Q: What is the target, and where does the binder sit?

A: It is glucose-1-phosphate adenylyltransferase from Pasteurellaceae, possibly just one domain of it. A nanobody covers a site made of short strands, their adjoining loops and the start of a helix. All structures and binding effects here are computed, and none is measured.

Q: Here is the target sequence: MIEHTVILPQVTIGKNCVIKRAVIDRHCVIPDGLEIGVNAEEDAKRFRVSKMAIVLVTQSMLDKLAGKKLIRILNIQFSKR

And the starting nanobody: QVQLVESGGGVVQPGRSLRLSCAASGSIDNILTIGWYRQAPGKQRELVASIVIPFDEINYADSVKGRFTISRDNSKNTMYLQMNSLKPEDTAVYYCYAEEVFMDYDHGVDQYDYWGQGTQVTVSS

The predicted pose of the binder on its target:
């Protein structure tokens, strides 16, 4: 579901996403099941939120989320060693 | 960069109307939000009305709902605030505001705030 959102060119949106009150930068790849504009506290941790509560999403922010998952995976690998 | 110039302030009696104008110049292609703030003596600057440009979403402070109307004329790069049924508590310096947002793949979001110099509105008998 996508409402009140600007999607710039070359964006790919995964399955079962919920996106509200957002601007999605060009070339973003939105993973399956991502919710944007649903939980303000989670939005503020992951994305930039404008003065009027518009969620601003770039691929660099999405890469940080993937990087946080990768860092967790690497920590698990070091723990098993 | 964006430059903002307000006009239309003045001294009026309660119940009267004023129309404020805000002329924008410079590069305005990346403006996300425009609006009006006001600051009365001894108080903090507060939002009066705003437009979120991509959605054409208009917001008003509760204290001005039904009395004030924000609008814009894109052909003149000008925003307006029509202020009807003015009250003494509307007395303040009114500031035009714009929020510019740049989204860069490598650096995320750059945000810049622009303010006009302010125009005085005084509502007094």
């Amino acid at each position: 579901m996508i409402e009140h959102t600007v999607i710039l060119p070359q964006v790919t949106i995964g399955k079962n996403c919920v996106i509200k009150r957002a601007v999605i930068d060009r070339h973003c790849v939105i993973p399956d099941g991502l919710e944007i504009g649903v939980n303000a506290e989670e939005d503020a941790k992951r994305f930039r939120v404008s003065k009027m509560a518009i969620v601003l999403v770039t691929q660099s922010m999405l890469d940080k989320l993937a990087g946080k998952k990768l860092i967790r995976i690497l920590n698990i690998q070091f723990s098993k060693r | 960069q964006v430059q903002l110039v307000e006009s239309g302030g003045g001294v009026v009696q309660p119940g009267r109307s004023l129309r404020l104008s805000c002329a924008a110049s410079g590069s305005i292609d990346n403006i996300l939000t425009i609006g009006w703030y006001r600051q009365a003596p001894g108080k903090q600057r507060e939002l009066v009305a705003s437009i979120v440009i991509p959605f054409d979403e208009i917001n008003y402070a509760d204290s001005v709902k039904g009395r004030f109307t924000i609008s814009r004329d894109n052909s003149k790069n000008t925003m307006y605030l029509q202020m009807n049924s003015l009250k003494p508590e509307d007395t303040a310096v009114y500031y035009c505001y714009a929020e510019e947002v740049f989204m860069d793949y490598d650096h995320g979001v750059d945000q810049y705030d622009y303010w006009g110099q302010g125009t005085q509105v005084t509502v007094s008998s």

Numbering each chain sequentially, without an antibody scheme, what touches what?

A: I'll mark target residues as such; the rest are the binder's. In CDR2, F55 lies against target H4, T5, R21 and I54. Framework residues Y37 and L47 meet target K51 and M52, respectively. CDR3 runs across target L56 toward the helix at Q59 to M61.

Q: What does D106Q do in CDR3?

A: Predicted affinity is essentially unchanged. Neither residue keeps a steady hold on the target, so removing the charge seems to matter little. The starting design remains the parent sequence, the best so far, on which each new variant is built.

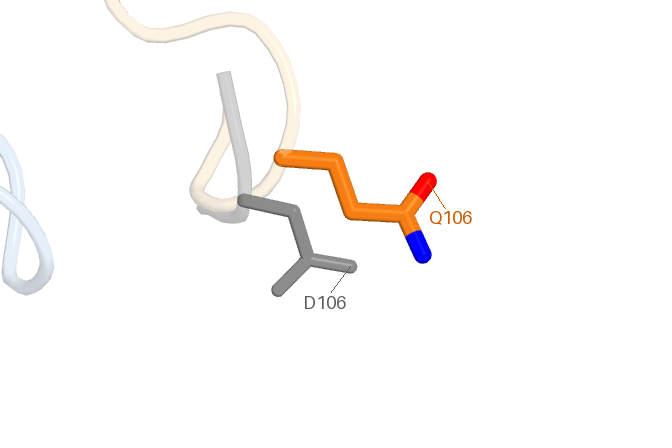
D106Q, with the old side chain gray and the new one orange; target residues, blue in these close-ups, are too distant to appear. Throughout, dashed lines are the polar contacts of just the one model drawn; the text goes by what most predictions agree on, which may be fewer bonds.

Q: And M103W, also in CDR3?

A: The modelled interaction gets weaker, so M103 stays. Methionine nestles among target V23, D25, L56, V57 and T58, whereas the tryptophan variant cannot be placed reliably. A rigid double ring may fit poorly where a flexible chain can adapt.

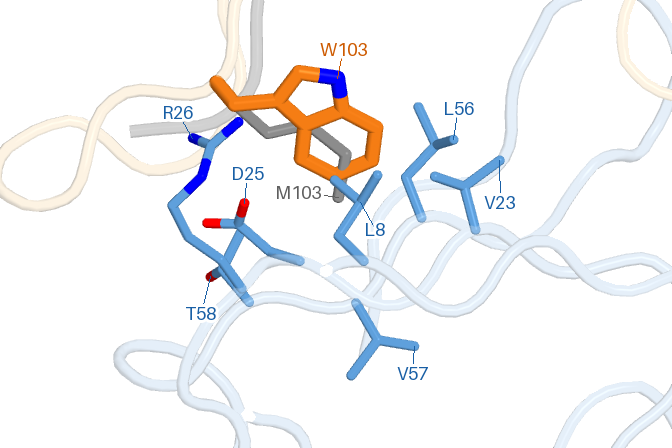
M103W laid onto the earlier pose, with target V23, D25, L56, V57 and T58.

Q: How does Q111R fare, further along that loop?

A: Predicted affinity is higher, and this becomes the parent sequence. Glutamine only grazes target R48, and arginine brings a second positive charge close to it, which cannot itself explain the gain. E99 does acquire packing against target S50 and K51, so the benefit may be indirect.

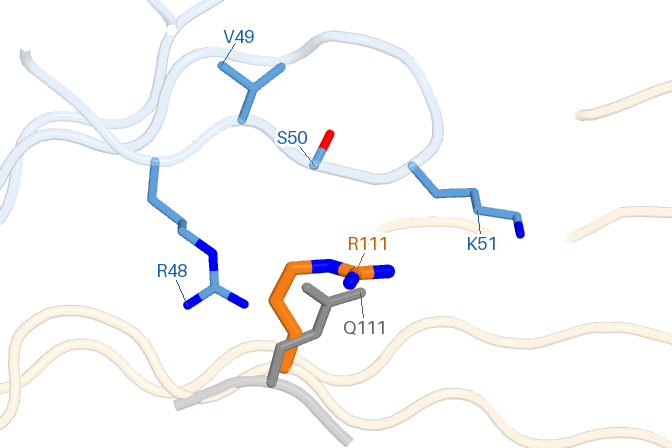
Q111R beside target R48, V49, S50 and K51.

Q: What about F55N+Y97H?

A: The pair is expected to hurt badly and is dropped. F55 covers target H4, T5, V6 and I54, while Y97 in CDR3 rests against target K51. The variant has no dependable pose. Smaller, more polar side chains probably give up useful packing, though either substitution could be responsible.

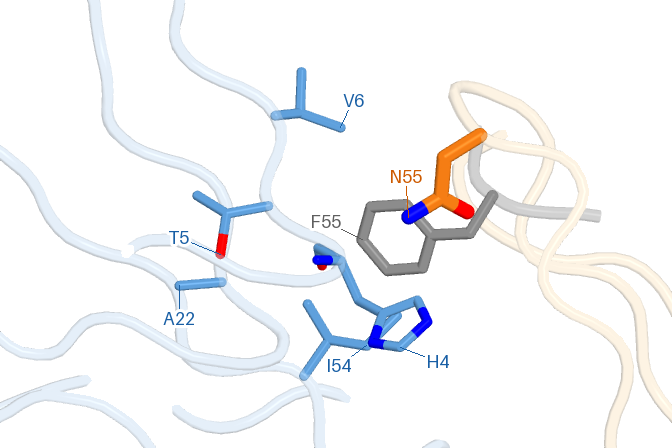
F55N with target H4, T5, V6, A22 and I54.

Q: What happens with P54G+Y105P?

A: The modelled interaction gets stronger, and both enter the parent sequence. In CDR2, glycine keeps little of proline's contact with target V6. In CDR3, tyrosine's packing on target Q59 and S60 and its hydrogen bond to target D63 give way to proline against target D25 and R26, with a backbone bond to target S60 still present.

D104 also gains a backbone hydrogen bond to target D25, E57 bonds to target H4, and F55 trades target T5 for V23. Proline may steady CDR3, but neither substitution can be credited alone.

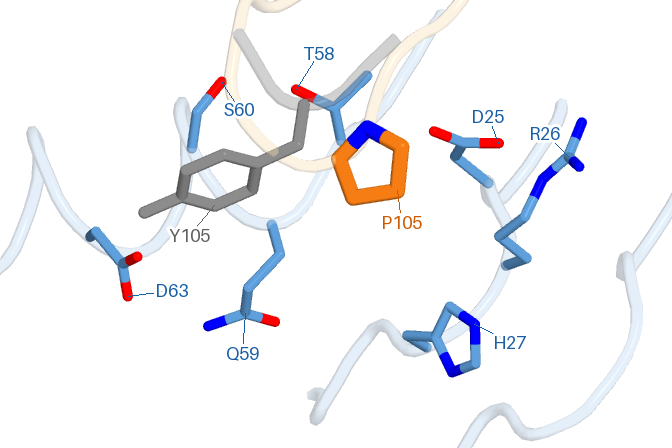
Y105P with target D25, R26, Q59, S60 and D63.

Q: What comes of S50L+G108N?

A: Predicted affinity is much lower, so neither is kept. Leucine in CDR2 presses on target M52, which serine only brushes, but L47 loses its contact there. In CDR3, asparagine hydrogen-bonds to target S60 in place of glycine's backbone, and P105 leaves target D25. The larger residues may displace existing contacts.

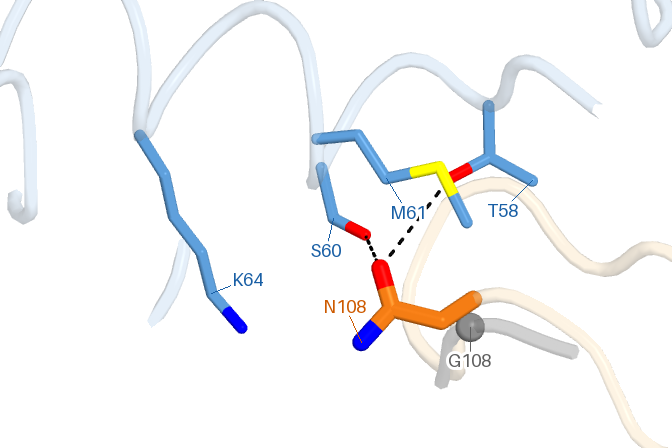
G108N, with the old binder laid onto the new pose, near target T58, S60, M61 and K64.

Q: How about G54Y?

A: It is expected to hurt, and glycine stays. Tyrosine reaches target V6 and V23, far more than glycine does. However, F55 loses target V23 while picking up T5 and R21, and E57 loses its bond to target H4. The new ring may compete with its neighbour.

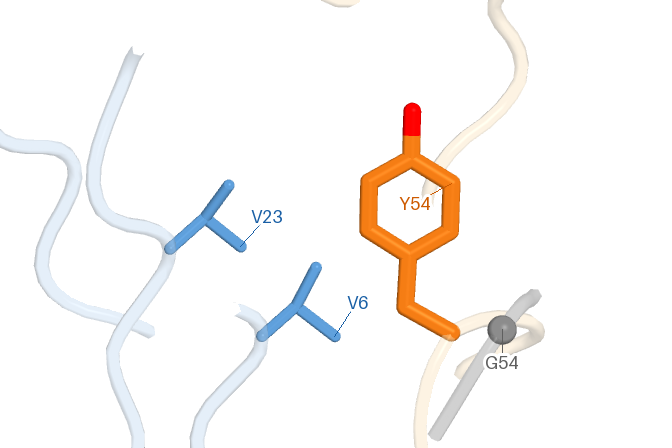
G54Y with target V6 and V23.

Q: And V101P+D104Y in CDR3?

A: The modelled interaction gets far weaker, and the pair is discarded. Valine's packing on target L56 is replaced by a backbone hydrogen bond to target R48, while tyrosine bonds to target D25 in place of aspartate's backbone. The binder shifts: E99 gains a salt bridge to target R48, but M103 leaves target V23. The new polar contacts apparently do not repay the lost packing.

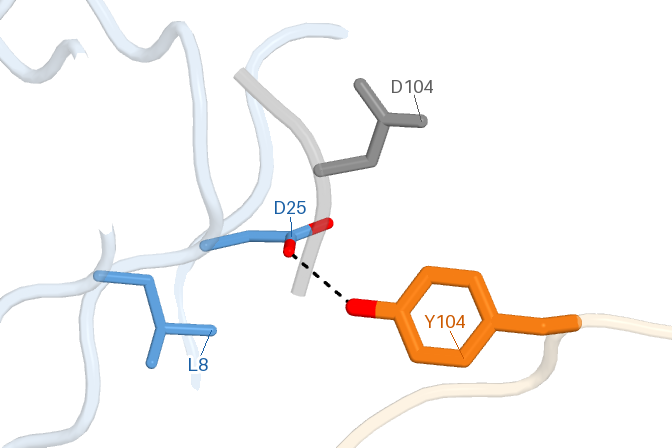
D104Y, with the old binder laid onto the new pose, near target L8 and D25.

Q: What does M103H do?

A: Predicted affinity is sharply lower, so methionine remains. Its contacts with target V23, L56 and their neighbours give way to an uncertain pose. A polar ring plausibly suits this largely hydrophobic hollow poorly.

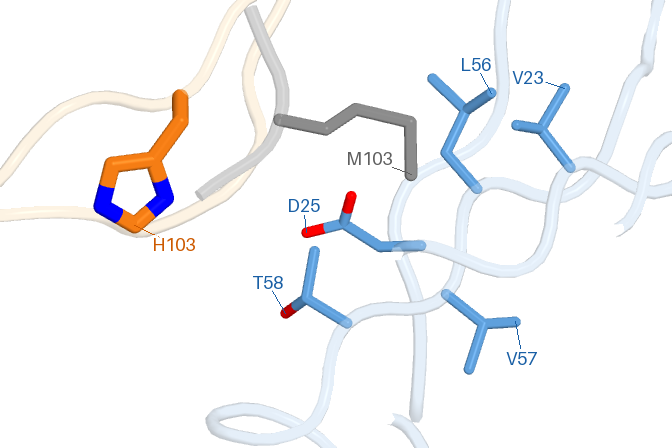
M103H laid onto the earlier pose, with target V23, D25, L56, V57 and T58.

Q: What about Y97S+R111Y?

A: Together they are expected to hurt greatly and are not retained. Serine hydrogen-bonds to target K51 instead of lying against it. Tyrosine at 111 packs against target R48 and S50 and removes the like-charge pairing, yet V52, F55 and E57 all lose contacts. Losing the ring along the lysine's carbon chain may contribute, though the pair leaves that open.

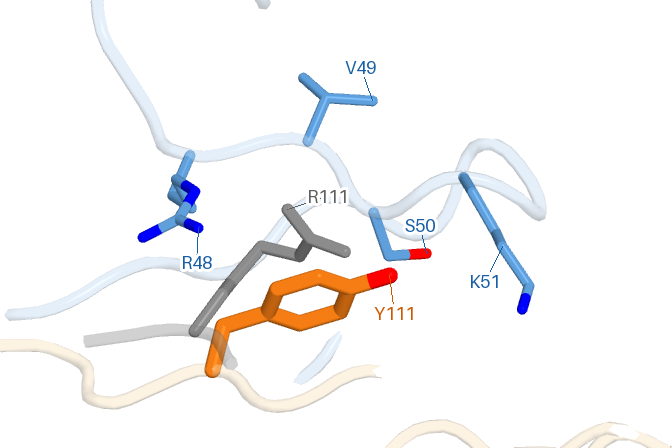
R111Y with target R48, V49, S50 and K51.

Q: How does V109Q fare in CDR3?

A: The modelled interaction becomes much weaker, and valine stays. It sits against target R48, L56 and M61, with a backbone hydrogen bond to that arginine. Glutamine holds none of these steadily, and the binder moves. This suggests that a compact hydrophobic side chain anchors the loop here.

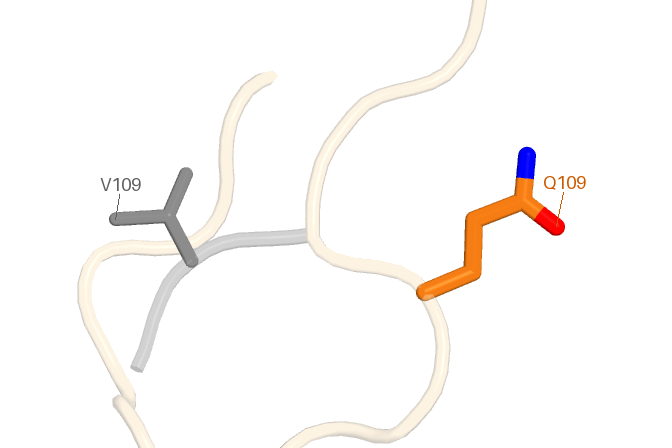
V109Q, with the old binder laid onto the new pose and no target residue near enough to draw.

Q: And G108S, next door?

A: Predicted affinity is lower, so glycine is kept. Its backbone hydrogen bond to target S60 disappears, and serine only skims target T58, S60 and M61. Even a small side chain may disturb the backbone shape that bond needs.

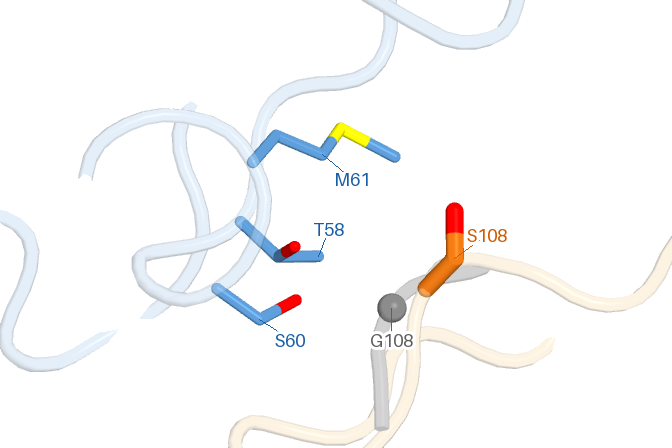
G108S with target T58, S60 and M61.

Q: What is the effect of M103E?

A: It is expected to hurt severely and is set aside. No credible pose emerges. Glutamate is flexible like methionine, but would put a negative charge beside target D25 and against target V23 and L56. Taken with tryptophan and histidine, this suggests the spot needs both flexibility and hydrophobicity.

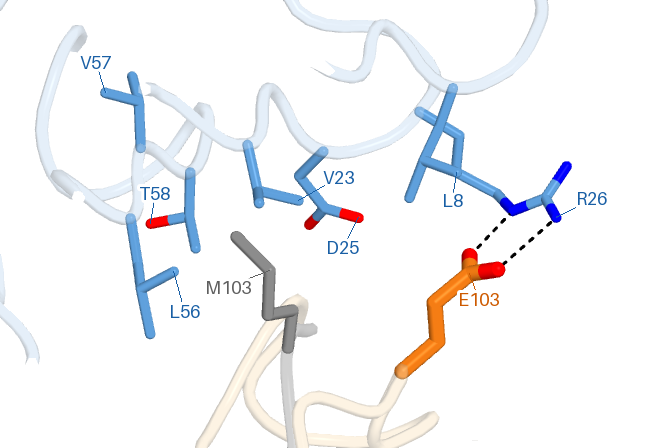
M103E with target V23, D25, L56, V57 and T58.

Q: What happens with T33R+D106Q?

A: Predicted affinity is far lower, and the parent sequence stands. T33 in CDR1 lightly touches target M52, as D106 does target S60; the variant has no trustworthy placement. D106Q alone was neutral in an earlier background, so suspicion falls on the long, charged arginine near target K51 and M52.

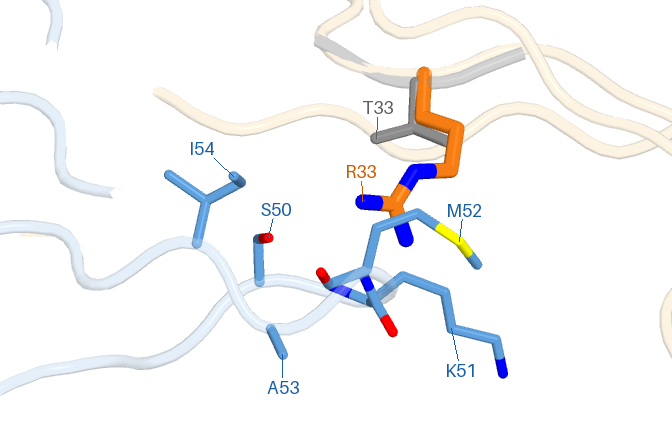
T33R laid onto the earlier pose, with target S50, K51, M52 and I54.

Q: How about Y97R?

A: The modelled interaction gets considerably weaker, so tyrosine stays. Its ring lies against target K51, whereas the arginine variant has no reliable pose. Replacing that aromatic surface with a positive charge beside a lysine is a likely cause.

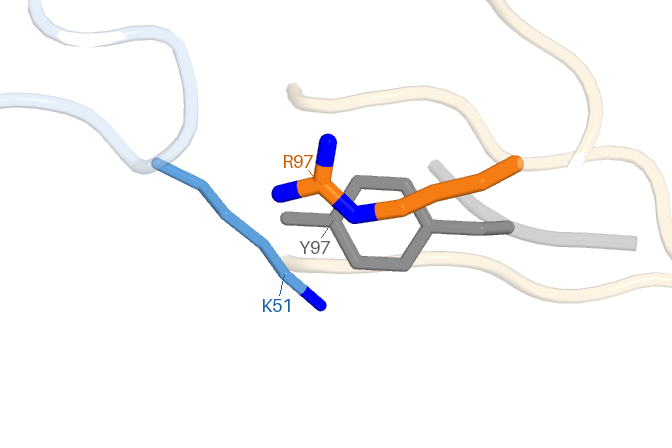
Y97R with target K51.

Q: And D110Q+R111Q?

A: This is expected to hurt substantially and is not carried forward. Position 110 makes no lasting target contact either way. Glutamine at 111 replaces the like-charge pairing with hydrogen bonds to target R48 and the V49 backbone, and reaches target L56. Those local gains do not explain the outcome, though V52, F55 and E57 lose contacts in CDR2.

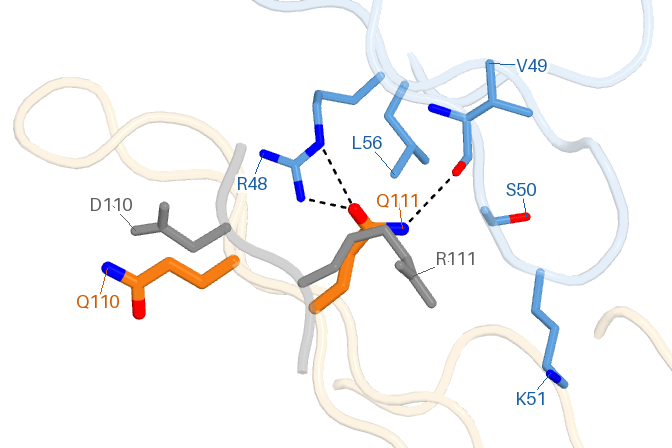
D110Q+R111Q with target R48, V49, S50, K51 and L56.

Q: What does G108V+R111L do?

A: Predicted affinity is much lower, and both are dropped. Leucine lies against target R48 and L56 without arginine's charge, but valine loses glycine's backbone bond to target S60, and the same CDR2 contacts go. That fits the G108S result, although leucine may share the blame.

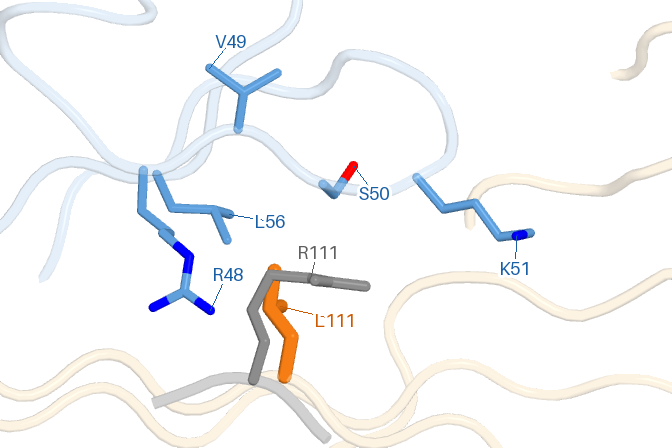
R111L with target R48, V49, S50, K51 and L56.

Q: What about L32F+G54P?

A: The modelled interaction gets stronger, and this becomes the parent sequence. In CDR1, leucine hardly reaches target S50 and L56, while phenylalanine packs against both, plus target V23 and I54. The restored proline, like glycine, only grazes target V6. F55 regains target T5, although M103, D104 and P105 each lose a contact. The ring filling a hydrophobic patch is the likelier cause, but it is not tested alone.

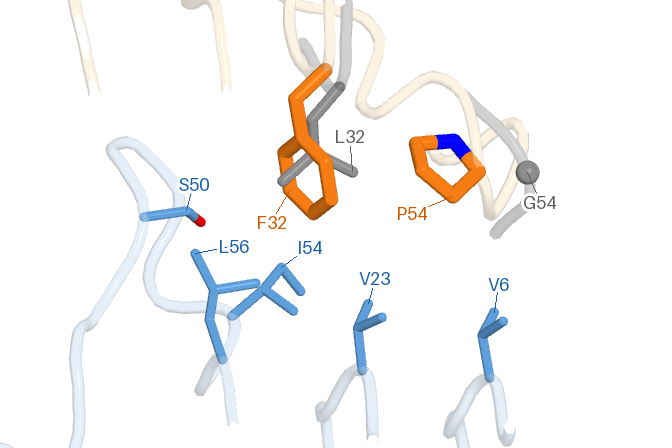
L32F+G54P with target V6, V23, S50, I54 and L56.

Q: Which design is best overall?

A: That last variant, which differs from the start by L32F+Y105P+Q111R. Its predicted affinity is much higher than the starting design's, and its interface is modelled with confidence.

Its sequence is: QVQLVESGGGVVQPGRSLRLSCAASGSIDNIFTIGWYRQAPGKQRELVASIVIPFDEINYADSVKGRFTISRDNSKNTMYLQMNSLKPEDTAVYYCYAEEVFMDPDHGVDRYDYWGQGTQVTVSS

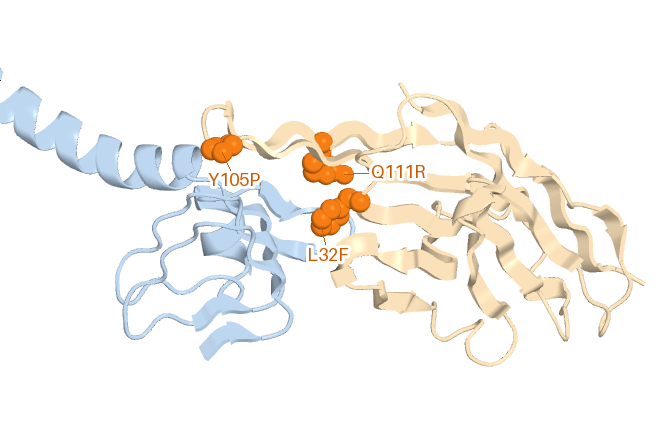
The final complex, target pale blue and binder pale orange, with side chains that differ from the start as orange spheres.

Q: What does this target want from a binder?

A: The predictions favor hydrophobic cover over target V23, I54 and L56: aromatic rings at 32 and 55, flexible methionine at 103, and compact valines at 101 and 109. The evidence is most direct for M103 and V109, since the others changed only in pairs.

Around that core, they favor tyrosine at 97 against target K51, with E99 bonding to that lysine's backbone, and glycine at 108 for a backbone bond to target S60, which P105 also engages. Arginine is preferred at 111 despite nearby target R48, for reasons that remain unclear.

They disfavor rings or a negative charge at 103, glutamine at 109, arginine at 97 and probably 33, tyrosine at 54, and even a small side chain at 108. Extra hydrogen bonds are not expected to help when they come at the cost of this packing.